A phenylalanine on a β-strand, with histidines nearby and a helix alongside, marks the site considered here on a bacterial LmbE family protein. The binder is a helical miniprotein of 64 residues, and each mutant of it is compared with the running best, which at first is the starting design. All structures and binding outcomes described here come from computation, and none has been measured.

Target sequence: MANVVVFAPHPDDETLGCGATLLKHLAKGDQVSWVIVTRMTEQMGFDAERQAKRQAEIEQVAEAYGFHHVFELGFPVAELDRVAMKDLVGACSEVIQQTQANVLYLPYRGDAHSDHAYVYDAVSACTKNFRYPSVRSVRVYETLSETGFGLNTQDTGFHPNLWVDVTDFLSRKIELMAYFESEMANHPFPRSEASLRALAVLRGAQIQTEAAEAFMSVKEVEV

Starting binder sequence: MSEPAFNLAFQLFQFRLKEAVERGESTEEILEEAIRYFRENGEEARLEELRRRFRRFLERFRRR

Co-folded model of the target and the binder:
Amino acid sequence: MANVVVFAPHPDDETLGCGATLLKHLAKGDQVSWVIVTRMTEQMGFDAERQAKRQAEIEQVAEAYGFHHVFELGFPVAELDRVAMKDLVGACSEVIQQTQANVLYLPYRGDAHSDHAYVYDAVSACTKNFRYPSVRSVRVYETLSETGFGLNTQDTGFHPNLWVDVTDFLSRKIELMAYFESEMANHPFPRSEASLRALAVLRGAQIQTEAAEAFMSVKEVEV
Amino acid sequence: MSEPAFNLAFQLFQFRLKEAVERGESTEEILEEAIRYFRENGEEARLEELRRRFRRFLERFRRR
């Protein structure tokens, strides 16, 4: 049994990037904790009804996955540039230490949404084994609606080196994504069932399976 | 205390309480530590509410 922690800048990023892989961890008896870094605010145009609906979605998704625990950090969405990095690192550090995390999932730094880069930087600061001896694997996930939309020409790109066969978990991933009612729409919207299946099929073809999720593994400790 | 600091502390105590239940360990010392922490960090007016929220969280695990 491994202690898995997935860091999602926004609720749904974890499912878009690694939902089928998280289901596979859970099926193997691994403990999965879900860290949601940001929350909706009135200042960003999300009224109380919209916030309450999102909260219900988070609770429904956590139950449907069977996540061990949910950490809602509550930093303001799209305003992580105004958060002192020590506070964001400190929060991530506490979760990693308290869960004794073995496997970390974090968003790609080059993603279009700036919150993804800040979360990447904060979590990656919590991986030195003399401070975090439980951490054995650090895995970066791609996000359909963000990873392919980055326009930074200095970015080397998302280049996976780890594929997870998720043939038996793809349909359930899509069901879980539907719990986030406002985030899905029909093709050609990038967060569509068609796009989710197409990405999983493409990644599966790279390893001769029906479906896969792909990652950049940036640290692996073989013991 | 700030909202992020409050949320983190609350949810870390929830995690510790869940772990204690799963191991068959007492939750009382963790609850006392949690209430002391929030009292010391300016949340005195909410201590009864916080105690009820922690108890409600624990009841999700302790099926009857």
């Amino acid at each position: 049994m491994a202690n898995v922690v997935v860091f999602a800048p926004h609720p749904d990023d974890e499912t878009l990037g690694c939902g089928a892989t998280l289901l596979k961890h859970l099926a193997k008896g691994d403990q999965v904790s879900w860290v949601i870094v940001t929350r909706m605010t009135e200042q960003m145009g999300f009224d109380a009804e919209r916030q309450a609906k999102r909260q219900a979605e988070i609770e429904q998704v956590a139950e449907a996955y069977g996540f061990h625990h949910v950490f809602e950090l509550g930093f303001p969405v799209a305003e992580l540039d105004r958060v002192a990095m020590k506070d964001l690192v400190g929060a991530c550090s506490e979760v990693i230490q308290q869960t004794q995390a073995n496997v970390l999932y974090l968003p790609y730094r080059g993603d279009a949404h700036s919150d993804h880069a800040y979360v990447y930087d904060a979590v990656s600061a919590c991986t030195k084994n003399f401070r975090y001896p439980s951490v054995r694997s650090v895995r970066v996930y791609e996000t359909l609606s963000e990873t392919g939309f980055g326009l930074n020409t200095q970015d080397t790109g998302f280049h996976p080196n780890l594929w997870v066969d998720v043939t038996d978990f793809l349909s359930r991933k899509i069901e879980l994504m539907a719990y986030f009612e406002s985030e899905m729409a029909n093709h050609p919207f990038p967060r569509s069932e068609a796009s989710l299946r197409a990405l999983a099929v493409l990644r599966g073809a790279q390893i001769q399976t029906e479906a896969a999720e792909a990652f950049m593994s940036v640290k692996e400790v073989e013991v | 205390m700030s909202e992020p600091a409050f949320n983190l502390a609350f949810q870390l105590f929830q995690f510790r309480l869940k772990e204690a239940v799963e191991r068959g360990e007492s939750t009382e010392e963790i609850l006392e530590e949690a209430i002391r922490y929030f009292r010391e960090n300016g949340e005195e007016a909410r201590l009864e509410e916080l105690r009820r929220r922690f108890r409600r969280f624990l009841e999700r695990f302790r099926r009857r």

The starting design meets the target through its first helix. Binder residues Q11, L12 and F15 surround the strand phenylalanine, target F71, while binder L8 rests on the neighbouring target helix. Toward the ends of the binder helix, E3 pairs with target R39, and K18 and E19 reach target H68.

The first mutant, E19S, leaves predicted affinity about the same. The binder's glutamate hydrogen-bonds to target H68, whereas the shorter serine makes no lasting contact. That bond appears to contribute little, as is common for polar contacts that compete with water, and the starting design remains the running best.

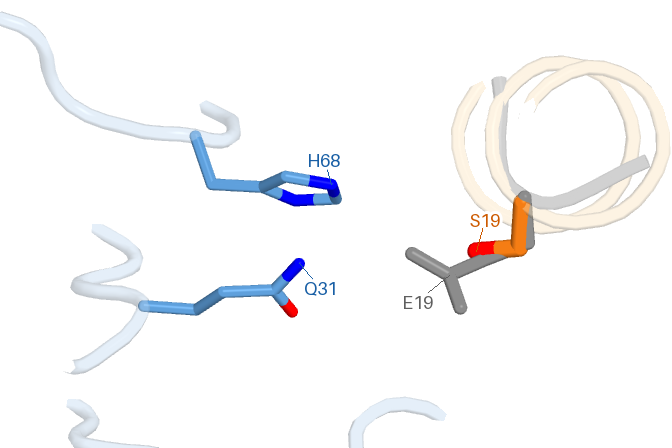
E19S is shown near target Q31 and H68, with the old side chain in gray, the new one in orange and target residues in blue. Throughout, dashed lines are the polar contacts of just the one model drawn; the text counts only contacts that most of the models share.

F15T is predicted to diminish binding sharply. The binder's phenylalanine lies against target H68, H69, F71 and T99, bridging strand and helix, and with threonine the model cannot place the binder reliably. A small, branched side chain probably cannot span that surface.

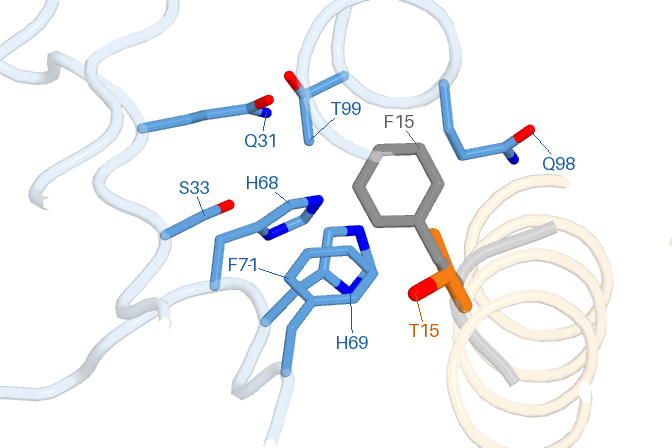
F15T is shown among target H68, H69, F71 and T99.

With E3D, the design is about as likely to bind, by the model. Aspartate is one methylene shorter but keeps the salt bridge to target R39, perhaps because the flexible arginine can make up the distance. The running best keeps E3.

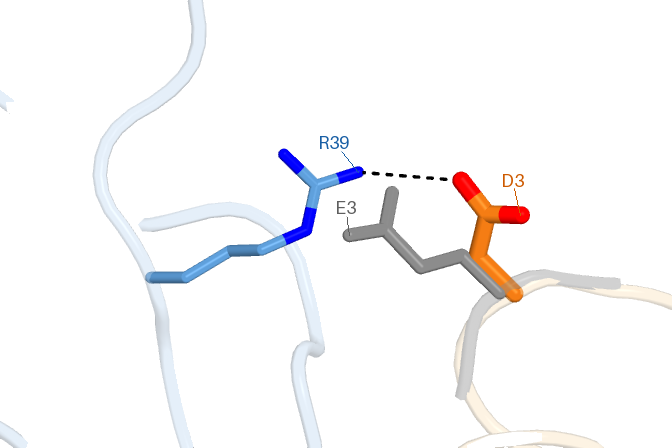
E3D is shown beside target R39.

K18H is expected to have little effect on affinity and is not adopted. Like lysine, histidine leans on target H68 and hydrogen-bonds to its backbone, so two quite different side chains fill the same role.

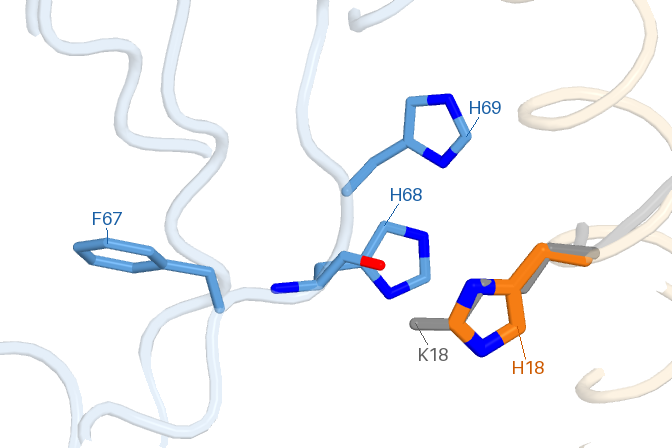
K18H is shown with target F67, H68 and H69.

Predicted affinity falls steeply with L12Y. The binder's leucine sits between target F71 on the strand and E94 and Q98 on the helix, and the tyrosine mutant has no dependable bound arrangement. The longer, rigid ring and its hydroxyl may not fit a space that suits leucine.

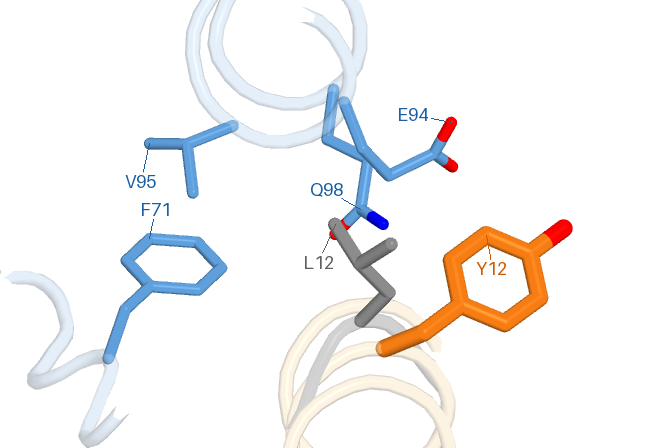
L12Y is shown with target F71, E94, V95 and Q98.

R16Q is predicted to leave binding much as it was. The binder's arginine only grazes target Q98, and glutamine forms a hydrogen bond to it. An added bond need not bring a net gain, since both amides can also bond to water, and R16 is retained.

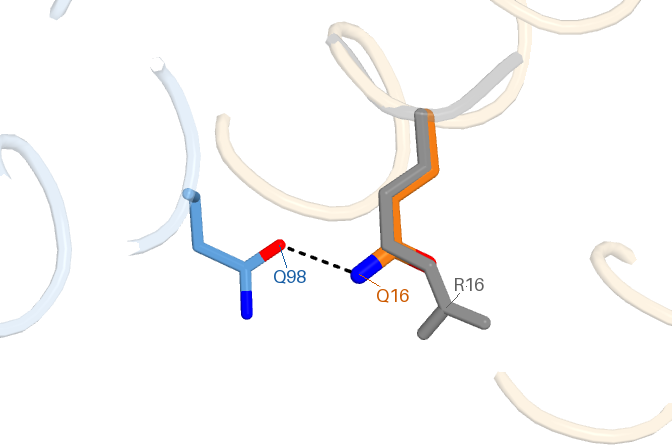
R16Q is shown next to target Q98.

The F15S mutant is expected to be a weaker binder. Serine removes the ring that covers target H68, H69, F71 and T99, and the binder's placement becomes uncertain. Lost packing is again the likely cause, although the contacts do not explain why serine costs less than threonine.

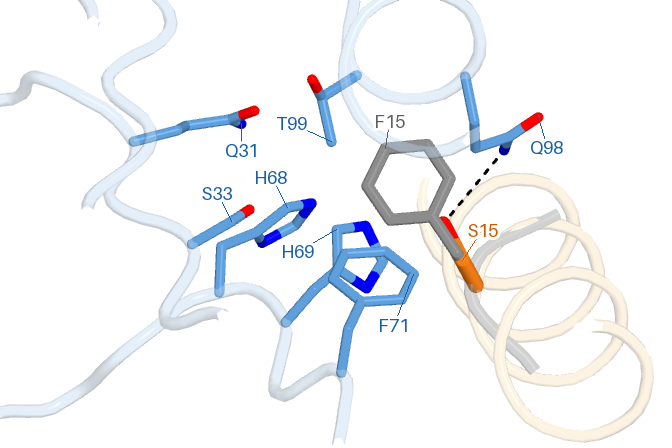
F15S is shown facing target H68, H69, F71 and T99.

For F15Y, predicted affinity holds roughly steady. Tyrosine lies against the same target residues as phenylalanine, which suggests that the aromatic ring is what matters and that there is room here for a hydroxyl. With nothing gained, F15 stays.

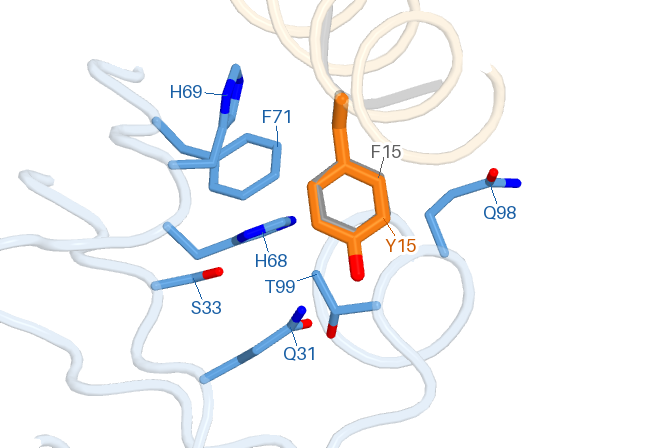
F15Y is shown against target H68, H69, F71 and T99.

E22Q makes no appreciable difference to predicted binding and is set aside. The binder's glutamate brushes target H68, and glutamine comes only marginally into contact with target Q31 and H68. The position seems too peripheral for its charge to count.

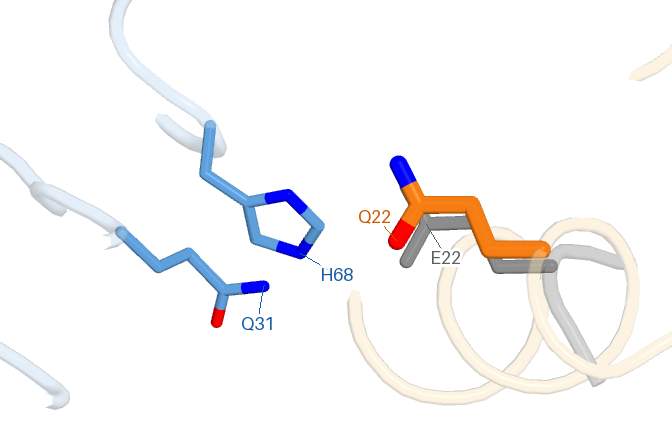
E22Q is shown near target Q31 and H68.

F15N is expected to reduce affinity greatly. The aromatic contact with target F71 and its neighbours gives way to a complex the model cannot settle on. Asparagine's amide is planar, but it is probably too small and polar to stand in for a ring.

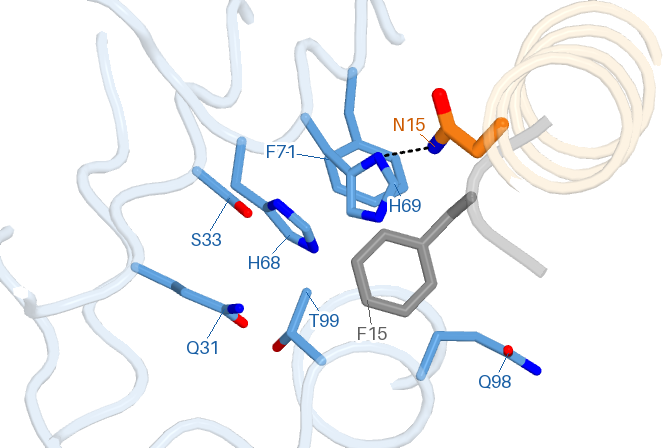
F15N is shown with target H68, H69, F71 and T99.

The N7F mutant is less likely to bind, by the model. The binder's asparagine lightly touches target E72, L73 and G74, where the strand runs into a loop, and phenylalanine yields no trustworthy binding geometry. A light contact does not imply an empty pocket, and the ring may crowd the target's backbone.

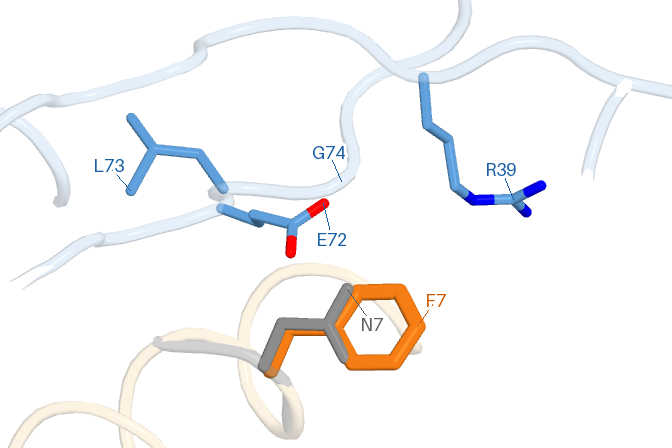
N7F is shown beside target R39, E72, L73 and G74.

E3Q leaves expected affinity essentially unchanged. The salt bridge to target R39 is replaced by a hydrogen bond and packing against the same arginine, so a negative charge appears unnecessary here. The running best is still the starting design.

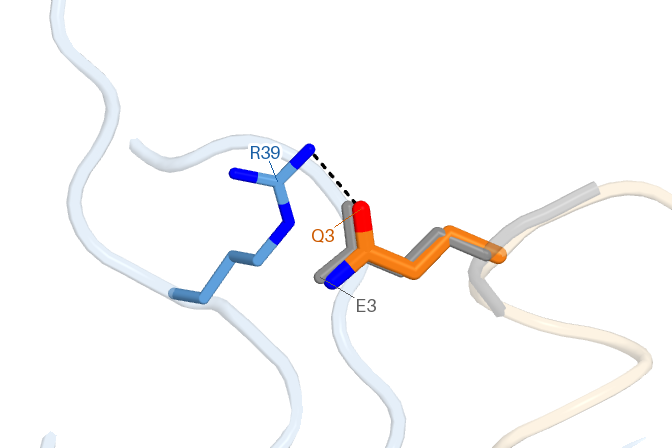
E3Q is shown with target R39.

Q11S is predicted to boost binding. The binder's glutamine lies against target F71 and E72, bonds to the backbone of E72, and has a backbone hydrogen bond with target H69. Serine keeps that last bond and the F71 contact, and trades the E72 contacts for hydrogen bonds to H69 and the backbone of target V70. Binder N7 also settles against target L73. A plausible reading is that the smaller side chain lets the helix sit closer to the strand, with its hydroxyl in reach of the backbone. This mutant becomes the running best.

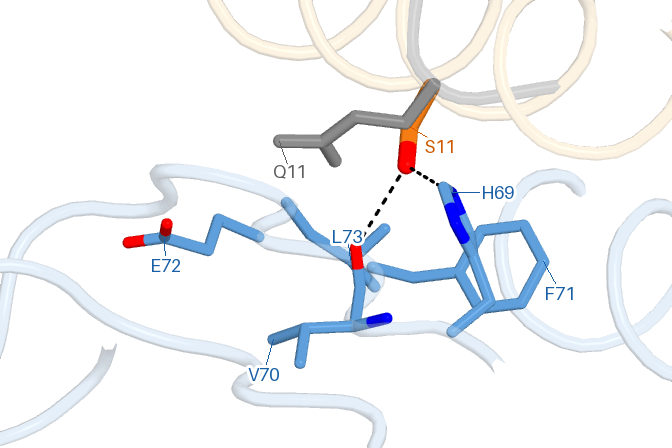
Q11S is shown along target H69, V70, F71, E72 and L73.

Adding Q14M to that design is expected to enhance affinity. The binder's glutamine rests on target H69, yet methionine has no persistent target contact, so direct packing does not explain the gain. Nearby, binder S11 exchanges its bonds with H69 for one to the backbone of target E72, while binder K18 now lies against H69 and E19 hydrogen-bonds to it. The salt bridge from binder E3 to target R39 is lost. Removing the glutamine may free H69 for other partners, though methionine's tendency to form helices could also help. M14 is carried forward with S11.

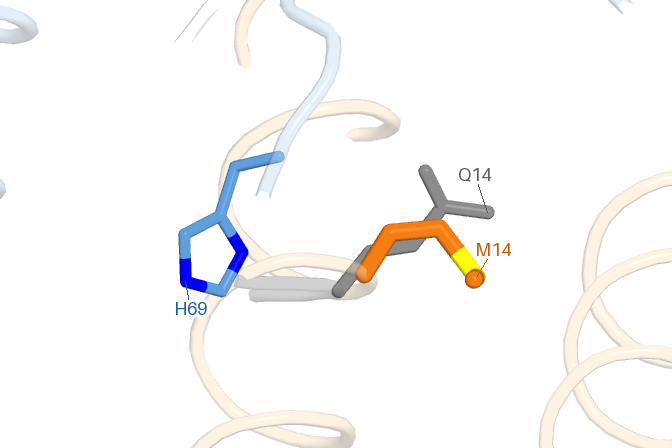
Q14M is shown near target H69.

L8Y makes the design far less likely to bind, by the model. The binder's leucine meets A91 and E94 on the target helix, and with tyrosine no convincing complex emerges. As at binder position 12, a large ring is probably too bulky for the space between helices, and leucine is kept.

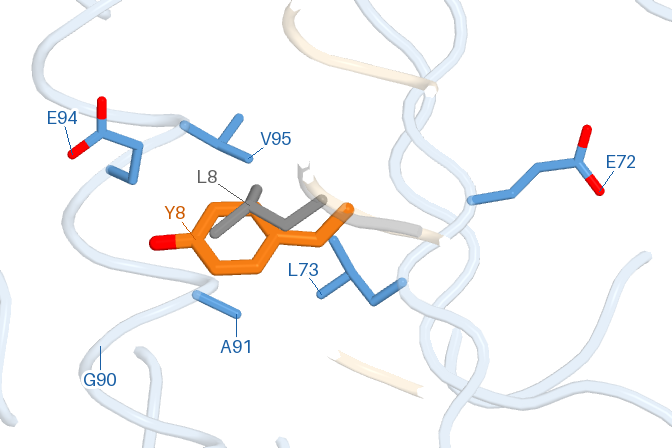
L8Y is shown with target L73, A91, E94 and V95.

Predicted affinity rises with K18Q. In the running best the lysine simply rests against target H69, and glutamine preserves that contact while adding a hydrogen bond. Its neutral amide can donate or accept such a bond, which may suit the histidine. The earlier K18H mutant faced target H68 in a different background, so the two are not directly comparable. Although binder R56 loses its salt bridge to target E59, Q18 joins the running best.

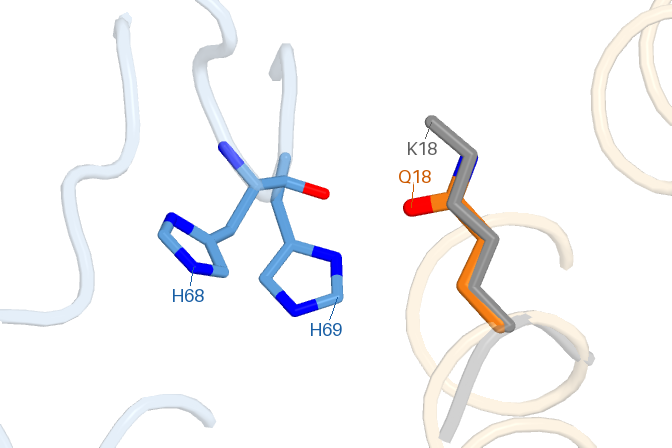
K18Q is shown beside target H68 and H69.

The F15D mutant is expected to be a much weaker binder and is discarded. The binder's phenylalanine now covers target H69, F71, Q98 and T99, and aspartate leaves the binding mode unresolved. It probably both forfeits the ring's packing and puts a charge against a partly nonpolar surface.

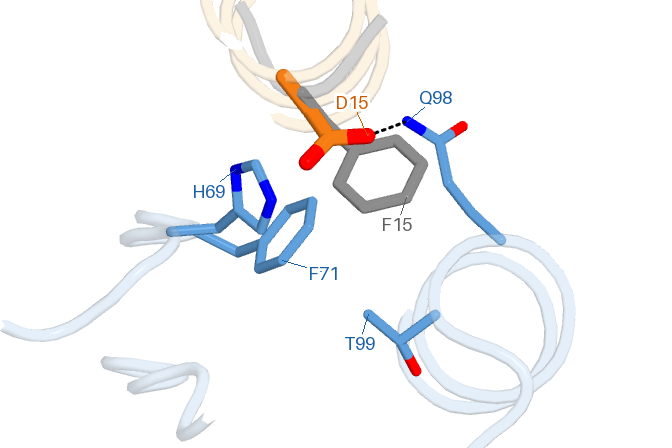
F15D is shown among target H69, F71, Q98 and T99.

The best design overall combines Q11S, Q14M and K18Q. It is predicted to be a far stronger binder than the starting design, and its interface is modelled with confidence.

Final binder sequence: MSEPAFNLAFSLFMFRLQEAVERGESTEEILEEAIRYFRENGEEARLEELRRRFRRFLERFRRR

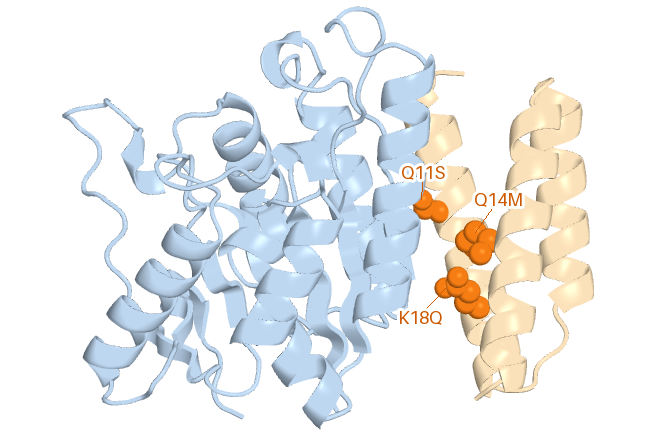
The final complex is shown with the target in pale blue, the binder in pale orange and the side chains of Q11S, Q14M and K18Q as orange spheres.

The predictions favor a binder whose first helix carries the interface through positions 8, 12 and 15. Position 15 calls for an aromatic ring against target H69, F71, Q98 and T99, with tyrosine matching phenylalanine in the starting design. Positions 8 and 12 suit leucine against the target helix. Around this core, the predictions favor serine at binder position 11 to bond with the strand's backbone, glutamine at 18 to engage target H69, and methionine over glutamine at 14, apparently for indirect reasons.

In the final model, binder P4 also rests on target F75, and the binder's third helix offers R52, R53 and R56 to target E59, E72 and E63 respectively, while binder E49 lies close to the like-charged target E59. No mutant tests these positions. The substitutions tried at binder positions 3, 16, 19 and 22 scarcely move predicted affinity. What the predictions disfavor is a small polar or charged residue at 15, tyrosine at 8 or 12, and phenylalanine at 7.